The binder covers a mostly β-strand surface on a Chryseobacterium protein, the transposase IS111A/IS1328/IS1533 N-terminal domain-containing protein. An exposed strand offers backbone hydrogen bonds, and beside it lie a cluster of aromatic side chains and a helix bearing serine and lysines.

Target sequence: MSKLSKKVIGVDVGAKFLTVSFTDNVNQDQVFNIQNNQRSILSFLKKFPTEDYCLAIEATGNYSSRILHLSLDNGFESSLINCMSVNIFQG

Starting binder, a nanobody of 116 residues: EVQLVESGGGLVQAGGSLRLSCAASGSTVSDNIVGWYRQAPGKQRVVVASISPDGSTYYSNSVKGRFTISRDNAKNTVYLQMNSLKPEDTAVYYCWLLDDRFRPYWGQGTQVTVSS

Structure prediction before any mutation:
Amino acid sequence: MSKLSKKVIGVDVGAKFLTVSFTDNVNQDQVFNIQNNQRSILSFLKKFPTEDYCLAIEATGNYSSRILHLSLDNGFESSLINCMSVNIFQG
Amino acid sequence: EVQLVESGGGLVQAGGSLRLSCAASGSTVSDNIVGWYRQAPGKQRVVVASISPDGSTYYSNSVKGRFTISRDNAKNTVYLQMNSLKPEDTAVYYCWLLDDRFRPYWGQGTQVTVSS
């Protein structure tokens, strides 16, 4: 059974880069960029335990499909949100 | 055990430059997300800049164009070149590393004071 309460990784999707953000266990915001390609995304996803985190991906056109599909394939709970509304928040 | 040791802080006049260094041991800067945070008096610690293993950099809007993060993998050291310093840049600057499980490690901090 998946846990219903997980920490949220926010991903702001650009064509060339993803901006990744989350609040760690001491309430400090963490922010970094990775390249929007399969190798960089998989390397990033490998570091997060799937039982502790879910992804909230801000949709911007069709650039978000790669991170969405790779995260779901690796057992993350992931959802798309847009900049005008929050449809799903998992955290 | 991961240890981060900052150096290069000090007092500088507005418009001046400083270069901060962070020597890492117990972990490799090229394999991890590393960066700099700062905490001004009475404020929360906030991100300044970071660099990822794939070489991608991030800068907060307040320092973009003035600060440059870089690393020297042979020396296992990360740098922050700070140009065009302003009094608003006065803070304790912390080196920071996220390991292979995204556990954060922090250095002791180095004081940067920018005077008029």

Numbering runs sequentially along each chain and follows no antibody scheme. Nothing here is measured in a laboratory: structures and effects alike are computed predictions. Each candidate makes substitutions in the working design, the best binder so far.

## Candidate 1

Aspartate 54 to threonine and serine 56 to methionine alter CDR2. Asp54 hydrogen-bonds to target Gln35 and Ser40, while Ser56 rests against target Phe17, Asn33 and Ile34. The result is a large predicted loss. The binder cannot be placed reliably, perhaps because this snug polar site suits neither branching nor bulk.

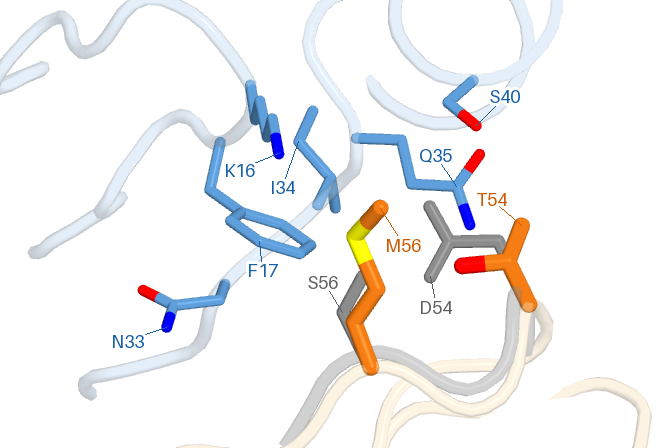
Aspartate 54 to threonine and serine 56 to methionine are overlaid on the earlier pose near target Phe17, Gln35 and Ser40, with old side chains gray, new ones orange and target residues blue. These views use one predicted model apiece and draw its polar contacts as dashes; the description keeps to bonds found in a majority of the models.

## Candidate 2

In CDR3, arginine 101 to valine accompanies arginine 103 to asparagine. Arg101 grazes target Lys47, and Arg103 has no lasting contact. Predicted affinity is higher, and this becomes the working design. The new residues are equally peripheral, but binder Phe102 now reaches target Tyr53, suggesting an indirect effect on the loop.

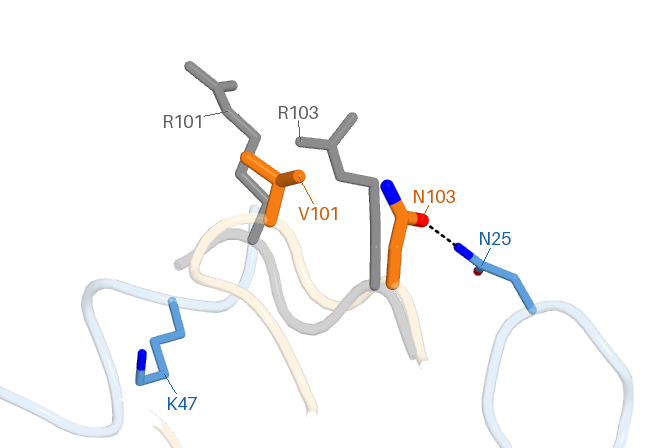
Arginine 101 to valine and arginine 103 to asparagine appear with target Asn25 and Lys47.

## Candidate 3

Aspartate 31 to glycine and aspartate 100 to valine both lie near target Lys47, which bonds to the backbone of Asp31 and brushes Asp100. The pair is predicted to weaken binding greatly. Both replacements only skim the lysine, and binder Tyr37 stops packing against target Gln30. Removing negative charge near a lysine may be costly.

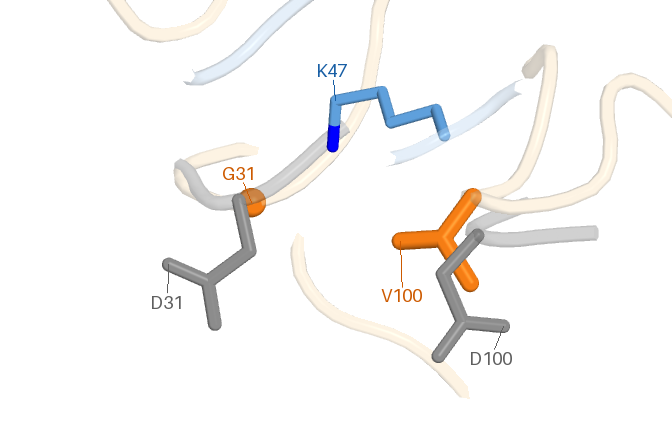
Aspartate 31 to glycine and aspartate 100 to valine are shown with target Lys47.

## Candidate 4

Leucine 98 to methionine and phenylalanine 102 to isoleucine face the aromatic cluster. Leu98 touches target Phe22, and Phe102 touches target Phe22, Phe48 and Tyr53. A predicted gain makes this the working design.

Met98 reaches target Phe22, Phe32, Lys47 and Phe48. Ile102 lies against target Pro49 and Tyr53, and its backbone bonds to target Asn25. The smaller residue at 102 may let the loop settle differently, though neither substitution is tested alone.

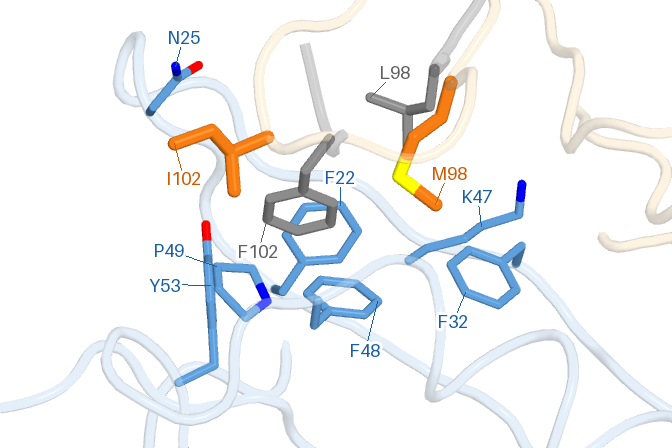
Leucine 98 to methionine and phenylalanine 102 to isoleucine appear among target Phe22, Phe32, Phe48 and Tyr53.

## Candidate 5

This candidate combines isoleucine 33 to threonine, valine 101 to arginine and isoleucine 102 to methionine. Ile33 meets target Phe32, Val101 grazes target Lys47, and Ile102 contacts target Asn25, Pro49 and Tyr53. Predicted affinity is lower.

Thr33 keeps its partner, the Arg101 backbone bonds to target Asn25, and Met102 touches target Asn25, Lys47, Phe48 and Tyr53. However, binder Asn32, Arg45 and Ser50 lose hydrogen bonds to the target, which may outweigh the new packing.

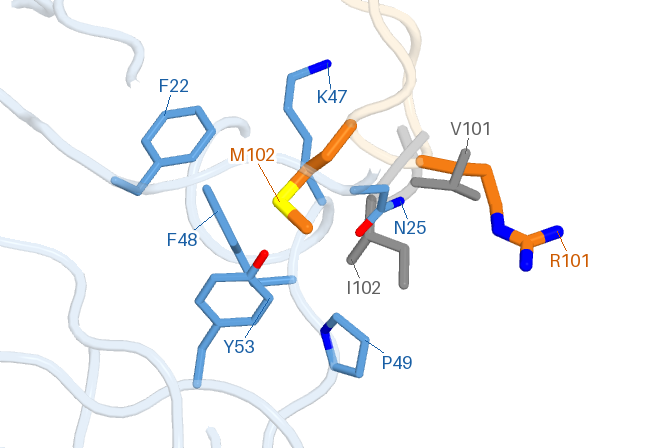
Valine 101 to arginine and isoleucine 102 to methionine are drawn with target Asn25, Lys47, Phe48 and Tyr53.

## Candidate 6

Isoleucine 33 to threonine now comes with methionine 98 to leucine. Both old residues touch target Phe32, and Met98 also meets target Phe22, Lys47 and Phe48. The combination is predicted to destabilize the complex. Leu98 retains only target Phe22 and Phe32. Thr33 still meets target Phe32, but its hydroxyl may suit that ring poorly.

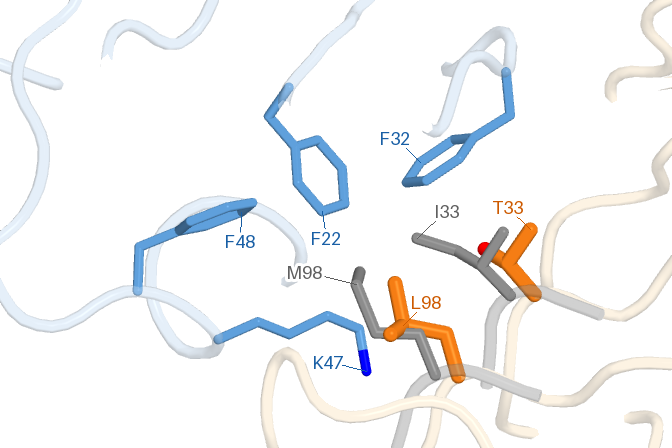
Isoleucine 33 to threonine and methionine 98 to leucine appear beside target Phe22, Phe32 and Phe48.

## Candidate 7

Aspartate 54 to glycine and serine 56 to glycine remove side chains that lie against target Ile34 and bond to the backbone of target Gln35. Predicted affinity is far lower. No dependable binding geometry emerges, plausibly because glycine both gives up those bonds and loosens the turn.

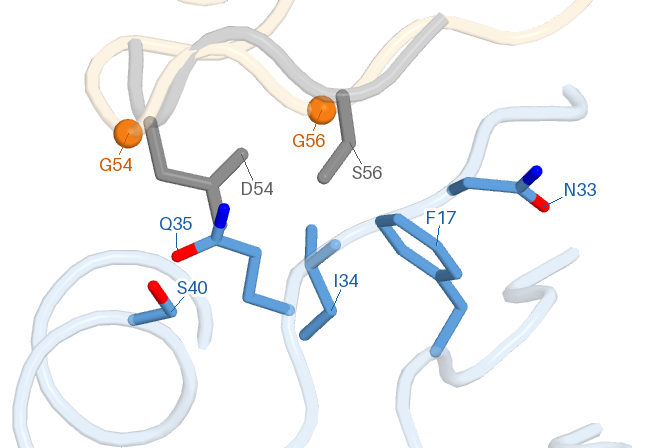
Aspartate 54 to glycine and serine 56 to glycine are shown near target Ile34, Gln35 and Ser40.

## Candidate 8

Aspartate 54 to glutamate lengthens the partner of target Ile34, Gln35 and Ser40, while valine 101 to lysine changes a residue skimming target Lys47. A predicted loss follows.

Glu54 still bonds to target Gln35 and Ser40, but its own backbone bond disappears, as does the bond from binder Ser52 to target Asn33. Lys101 stays peripheral. The longer acid may nudge CDR2 away from the strand.

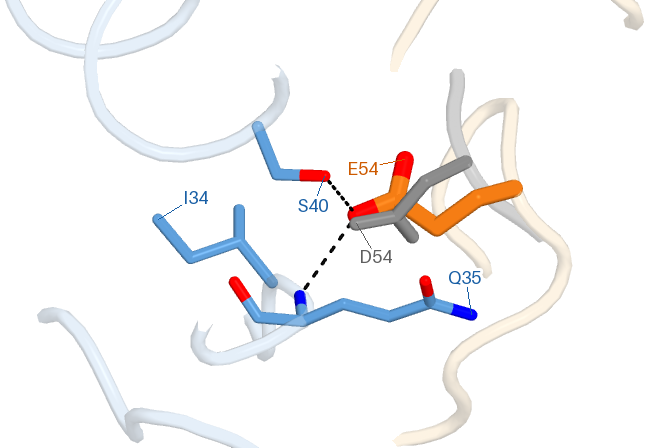
Aspartate 54 to glutamate appears with target Ile34, Gln35 and Ser40.

## Candidate 9

Isoleucine 33 to threonine joins aspartate 100 to tryptophan and asparagine 103 to glutamine. Ile33 rests on target Phe32, Asp100 brushes target Lys46 and Lys47, and Asn103 grazes target Asn25. The predicted loss is large. These contacts persist, and although binder Ser50 loses its bond to target Val31, the contacts hardly explain so great a drop.

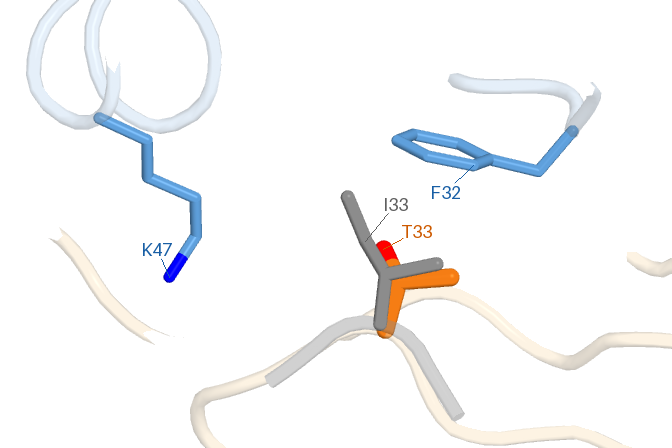
Isoleucine 33 to threonine is drawn beside target Phe32 and Lys47.

## Candidate 10

Serine 50 to glycine and serine 56 to lysine lie along the exposed strand, where the serines bond to the backbones of target Val31 and Gln35, respectively. Together they are predicted to weaken binding sharply. The binder's position becomes uncertain, possibly through lost hydroxyls and crowding by lysine.

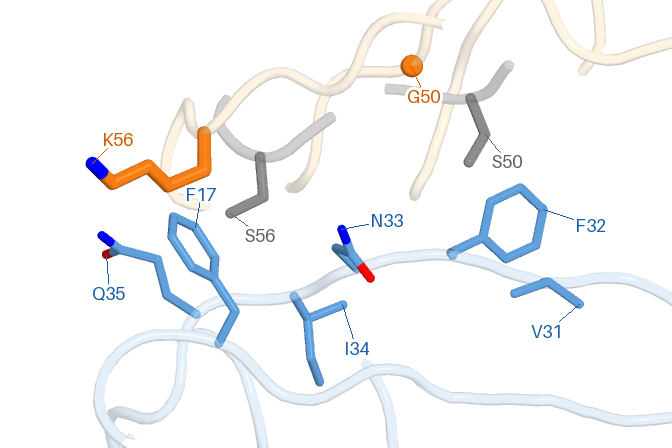
Serine 50 to glycine and serine 56 to lysine appear near target Phe17, Val31 and Gln35.

## Candidate 11

Serine 52 to threonine is paired with tyrosine 58 to asparagine. Ser52 bonds to the backbone of target Asn33, and Tyr58 covers target Val31, Phe32 and Asn33. Predicted affinity is much lower, with no trustworthy placement. Asparagine probably cannot replace the ring's broad surface, and threonine's methyl may add strain.

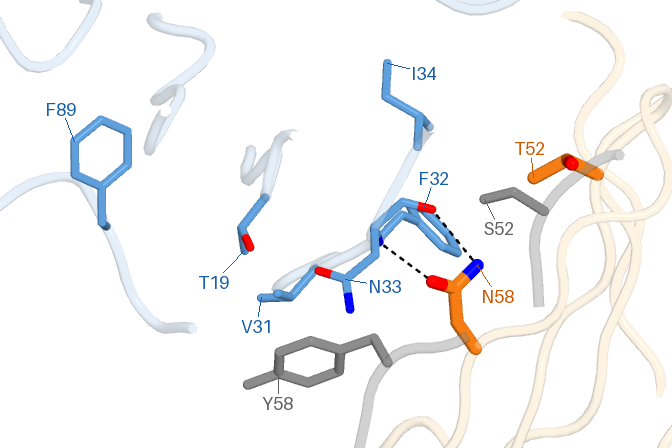
Serine 52 to threonine and tyrosine 58 to asparagine are shown along target Val31, Phe32 and Asn33.

## Candidate 12

Asparagine 32 to glutamine and aspartate 54 to valine both change hydrogen-bonding residues: Asn32 engages target Lys47, and Asp54 engages target Gln35 and Ser40. They are predicted to destabilize the complex severely. New contacts cannot be assigned, but valine's lack of a polar side chain is a likely contributor.

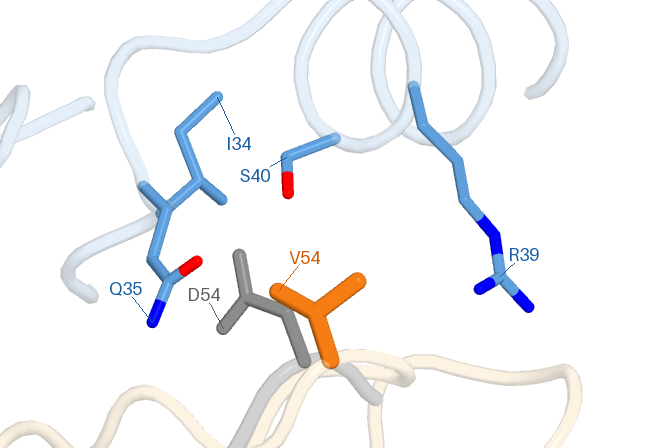
Aspartate 54 to valine appears near target Gln35, Arg39 and Ser40.

## Candidate 13

Serine 50 to glutamine, serine 56 to glutamine and tyrosine 58 to proline replace residues that together line the target from Val31 to Gln35. A large predicted loss results, and the docking is unresolved. Glutamines may be too long here, while proline removes the aromatic ring and could distort the binder's strand.

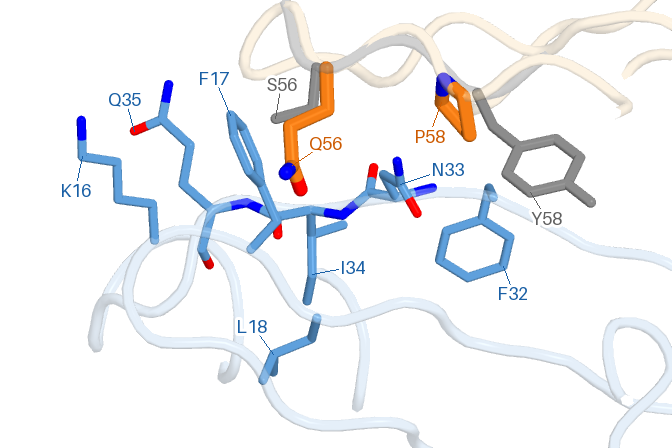
Serine 56 to glutamine and tyrosine 58 to proline are overlaid on the earlier pose near target Phe17, Phe32 and Asn33.

## Candidate 14

The substitutions are threonine 57 to arginine, methionine 98 to leucine and valine 101 to arginine. The Thr57 backbone bonds to target Asn33, Met98 spans the aromatic cluster, and Val101 brushes target Lys47. The set is predicted to strengthen binding and becomes the working design.

Arg57 preserves the backbone bond, and Arg101 only skims target Lys46 and Lys47. Leu98 touches just target Phe22, which binder Ile102 now also reaches. These contacts do not clearly explain the gain, and no single substitution can take credit.

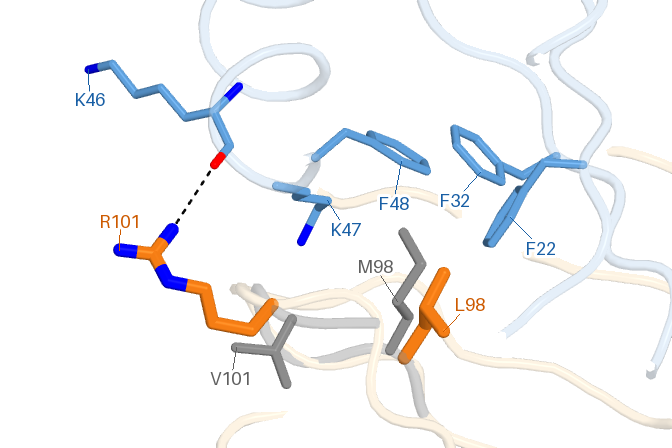
Methionine 98 to leucine and valine 101 to arginine appear with target Phe22, Lys46 and Lys47.

## Candidate 15

Aspartate 54 to serine accompanies isoleucine 102 to phenylalanine. Asp54 bonds to target Gln35 and Ser40, while Ile102 nestles among target Phe22, Lys47, Phe48 and Tyr53. Predicted affinity is far lower, and no reliable arrangement is found. Since earlier designs dock with Phe102, the missing carboxylate is the likelier cause.

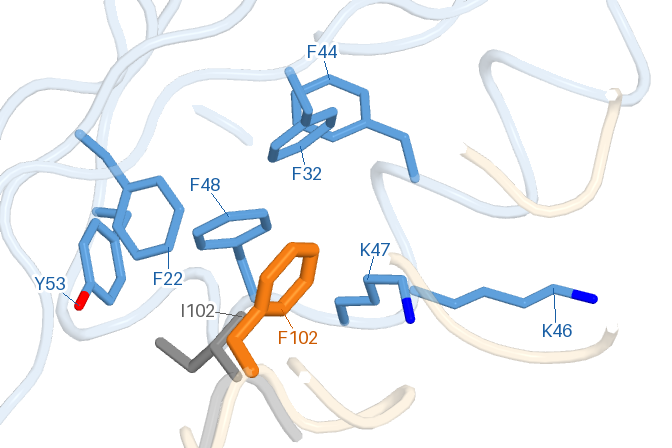
Isoleucine 102 to phenylalanine is overlaid on the earlier pose among target Phe22, Phe48 and Tyr53.

## Candidate 16

Aspartate 54 to glutamine and arginine 57 to aspartate move a negative charge along CDR2. Asp54 engages target Gln35 and Ser40, and the Arg57 backbone engages target Asn33. This brings a large predicted loss and leaves the interface undefined. An acid at 57 apparently cannot stand in for one at 54.

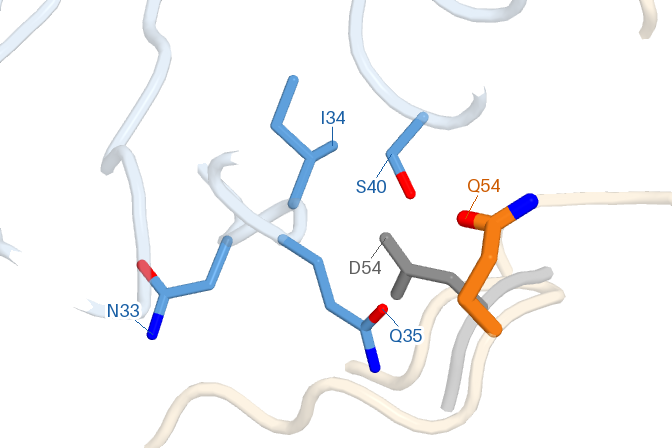
Aspartate 54 to glutamine is drawn with target Asn33, Gln35 and Ser40.

## Candidate 17

Aspartate 54 to threonine comes with serine 56 to tyrosine. Both old residues bond to target Gln35, and Ser56 also touches target Phe17. The pair is predicted to weaken binding greatly, with no convincing placement. Any aromatic pairing seems unable to offset the disturbance to this polar turn.

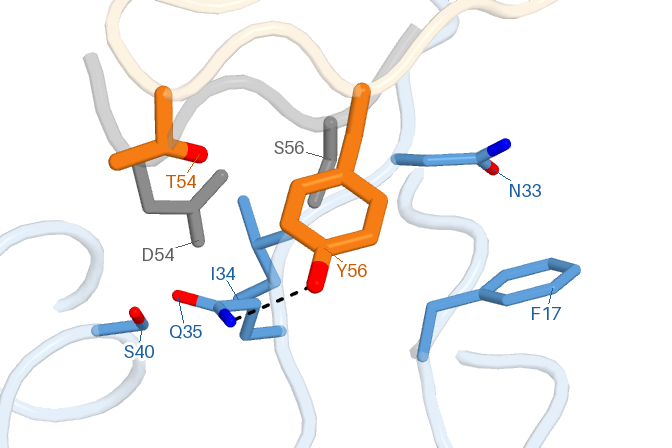
Aspartate 54 to threonine and serine 56 to tyrosine appear beside target Phe17, Gln35 and Ser40.

## Candidate 18

Aspartate 54 to glutamate and serine 56 to glutamate lengthen both of these hydrogen-bond partners of target Gln35. Predicted affinity is much lower. The glutamates still touch that residue, but neither hydrogen-bonds to the target, and binder Ser52 loses its bond to target Asn33. Extra length probably spoils the bonding geometry.

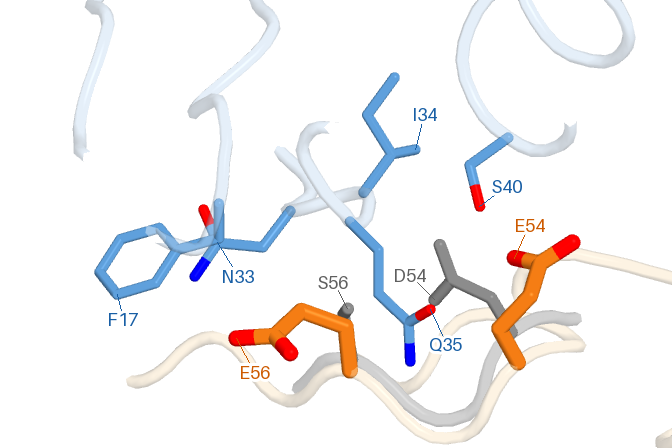
Aspartate 54 to glutamate and serine 56 to glutamate are shown with target Phe17, Asn33 and Gln35.

## What the predictions favor

The best design overall is candidate 14: EVQLVESGGGLVQAGGSLRLSCAASGSTVSDNIVGWYRQAPGKQRVVVASISPDGSRYYSNSVKGRFTISRDNAKNTVYLQMNSLKPEDTAVYYCWLLDDRINPYWGQGTQVTVSS

It differs from the start by threonine 57 to arginine, phenylalanine 102 to isoleucine and arginine 103 to asparagine. Its predicted affinity is far higher, although confidence in the modelled interface is moderate.

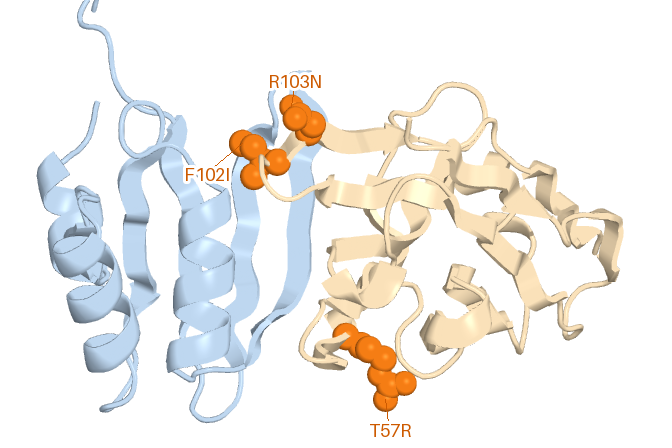
The final complex shows the target in pale blue, the binder in pale orange and side chains that differ from the start as orange spheres.

Along the target's exposed strand, the predictions favor short polar side chains at binder Ser50, Ser52, Asp54 and Ser56, with an aromatic ring at Tyr58. Every candidate replacing any of them fares worse, and of those replacing Asp54, only the ones with glutamate retain a defined interface. Position 57 bonds through its backbone and accommodates threonine or arginine. Framework residues Tyr37, Arg45, Val47 and Trp106 extend the interface over target Gln28 to Val31.

Over the aromatic cluster, the predictions favor nonpolar binder side chains: Ile33, leucine or methionine at 98, and Ile102. They argue against glycine or bulk in the CDR2 turn, threonine at 33, and removing the binder's aspartates near target Lys47. Because the substitutions always come in combination, each of these preferences remains an inference.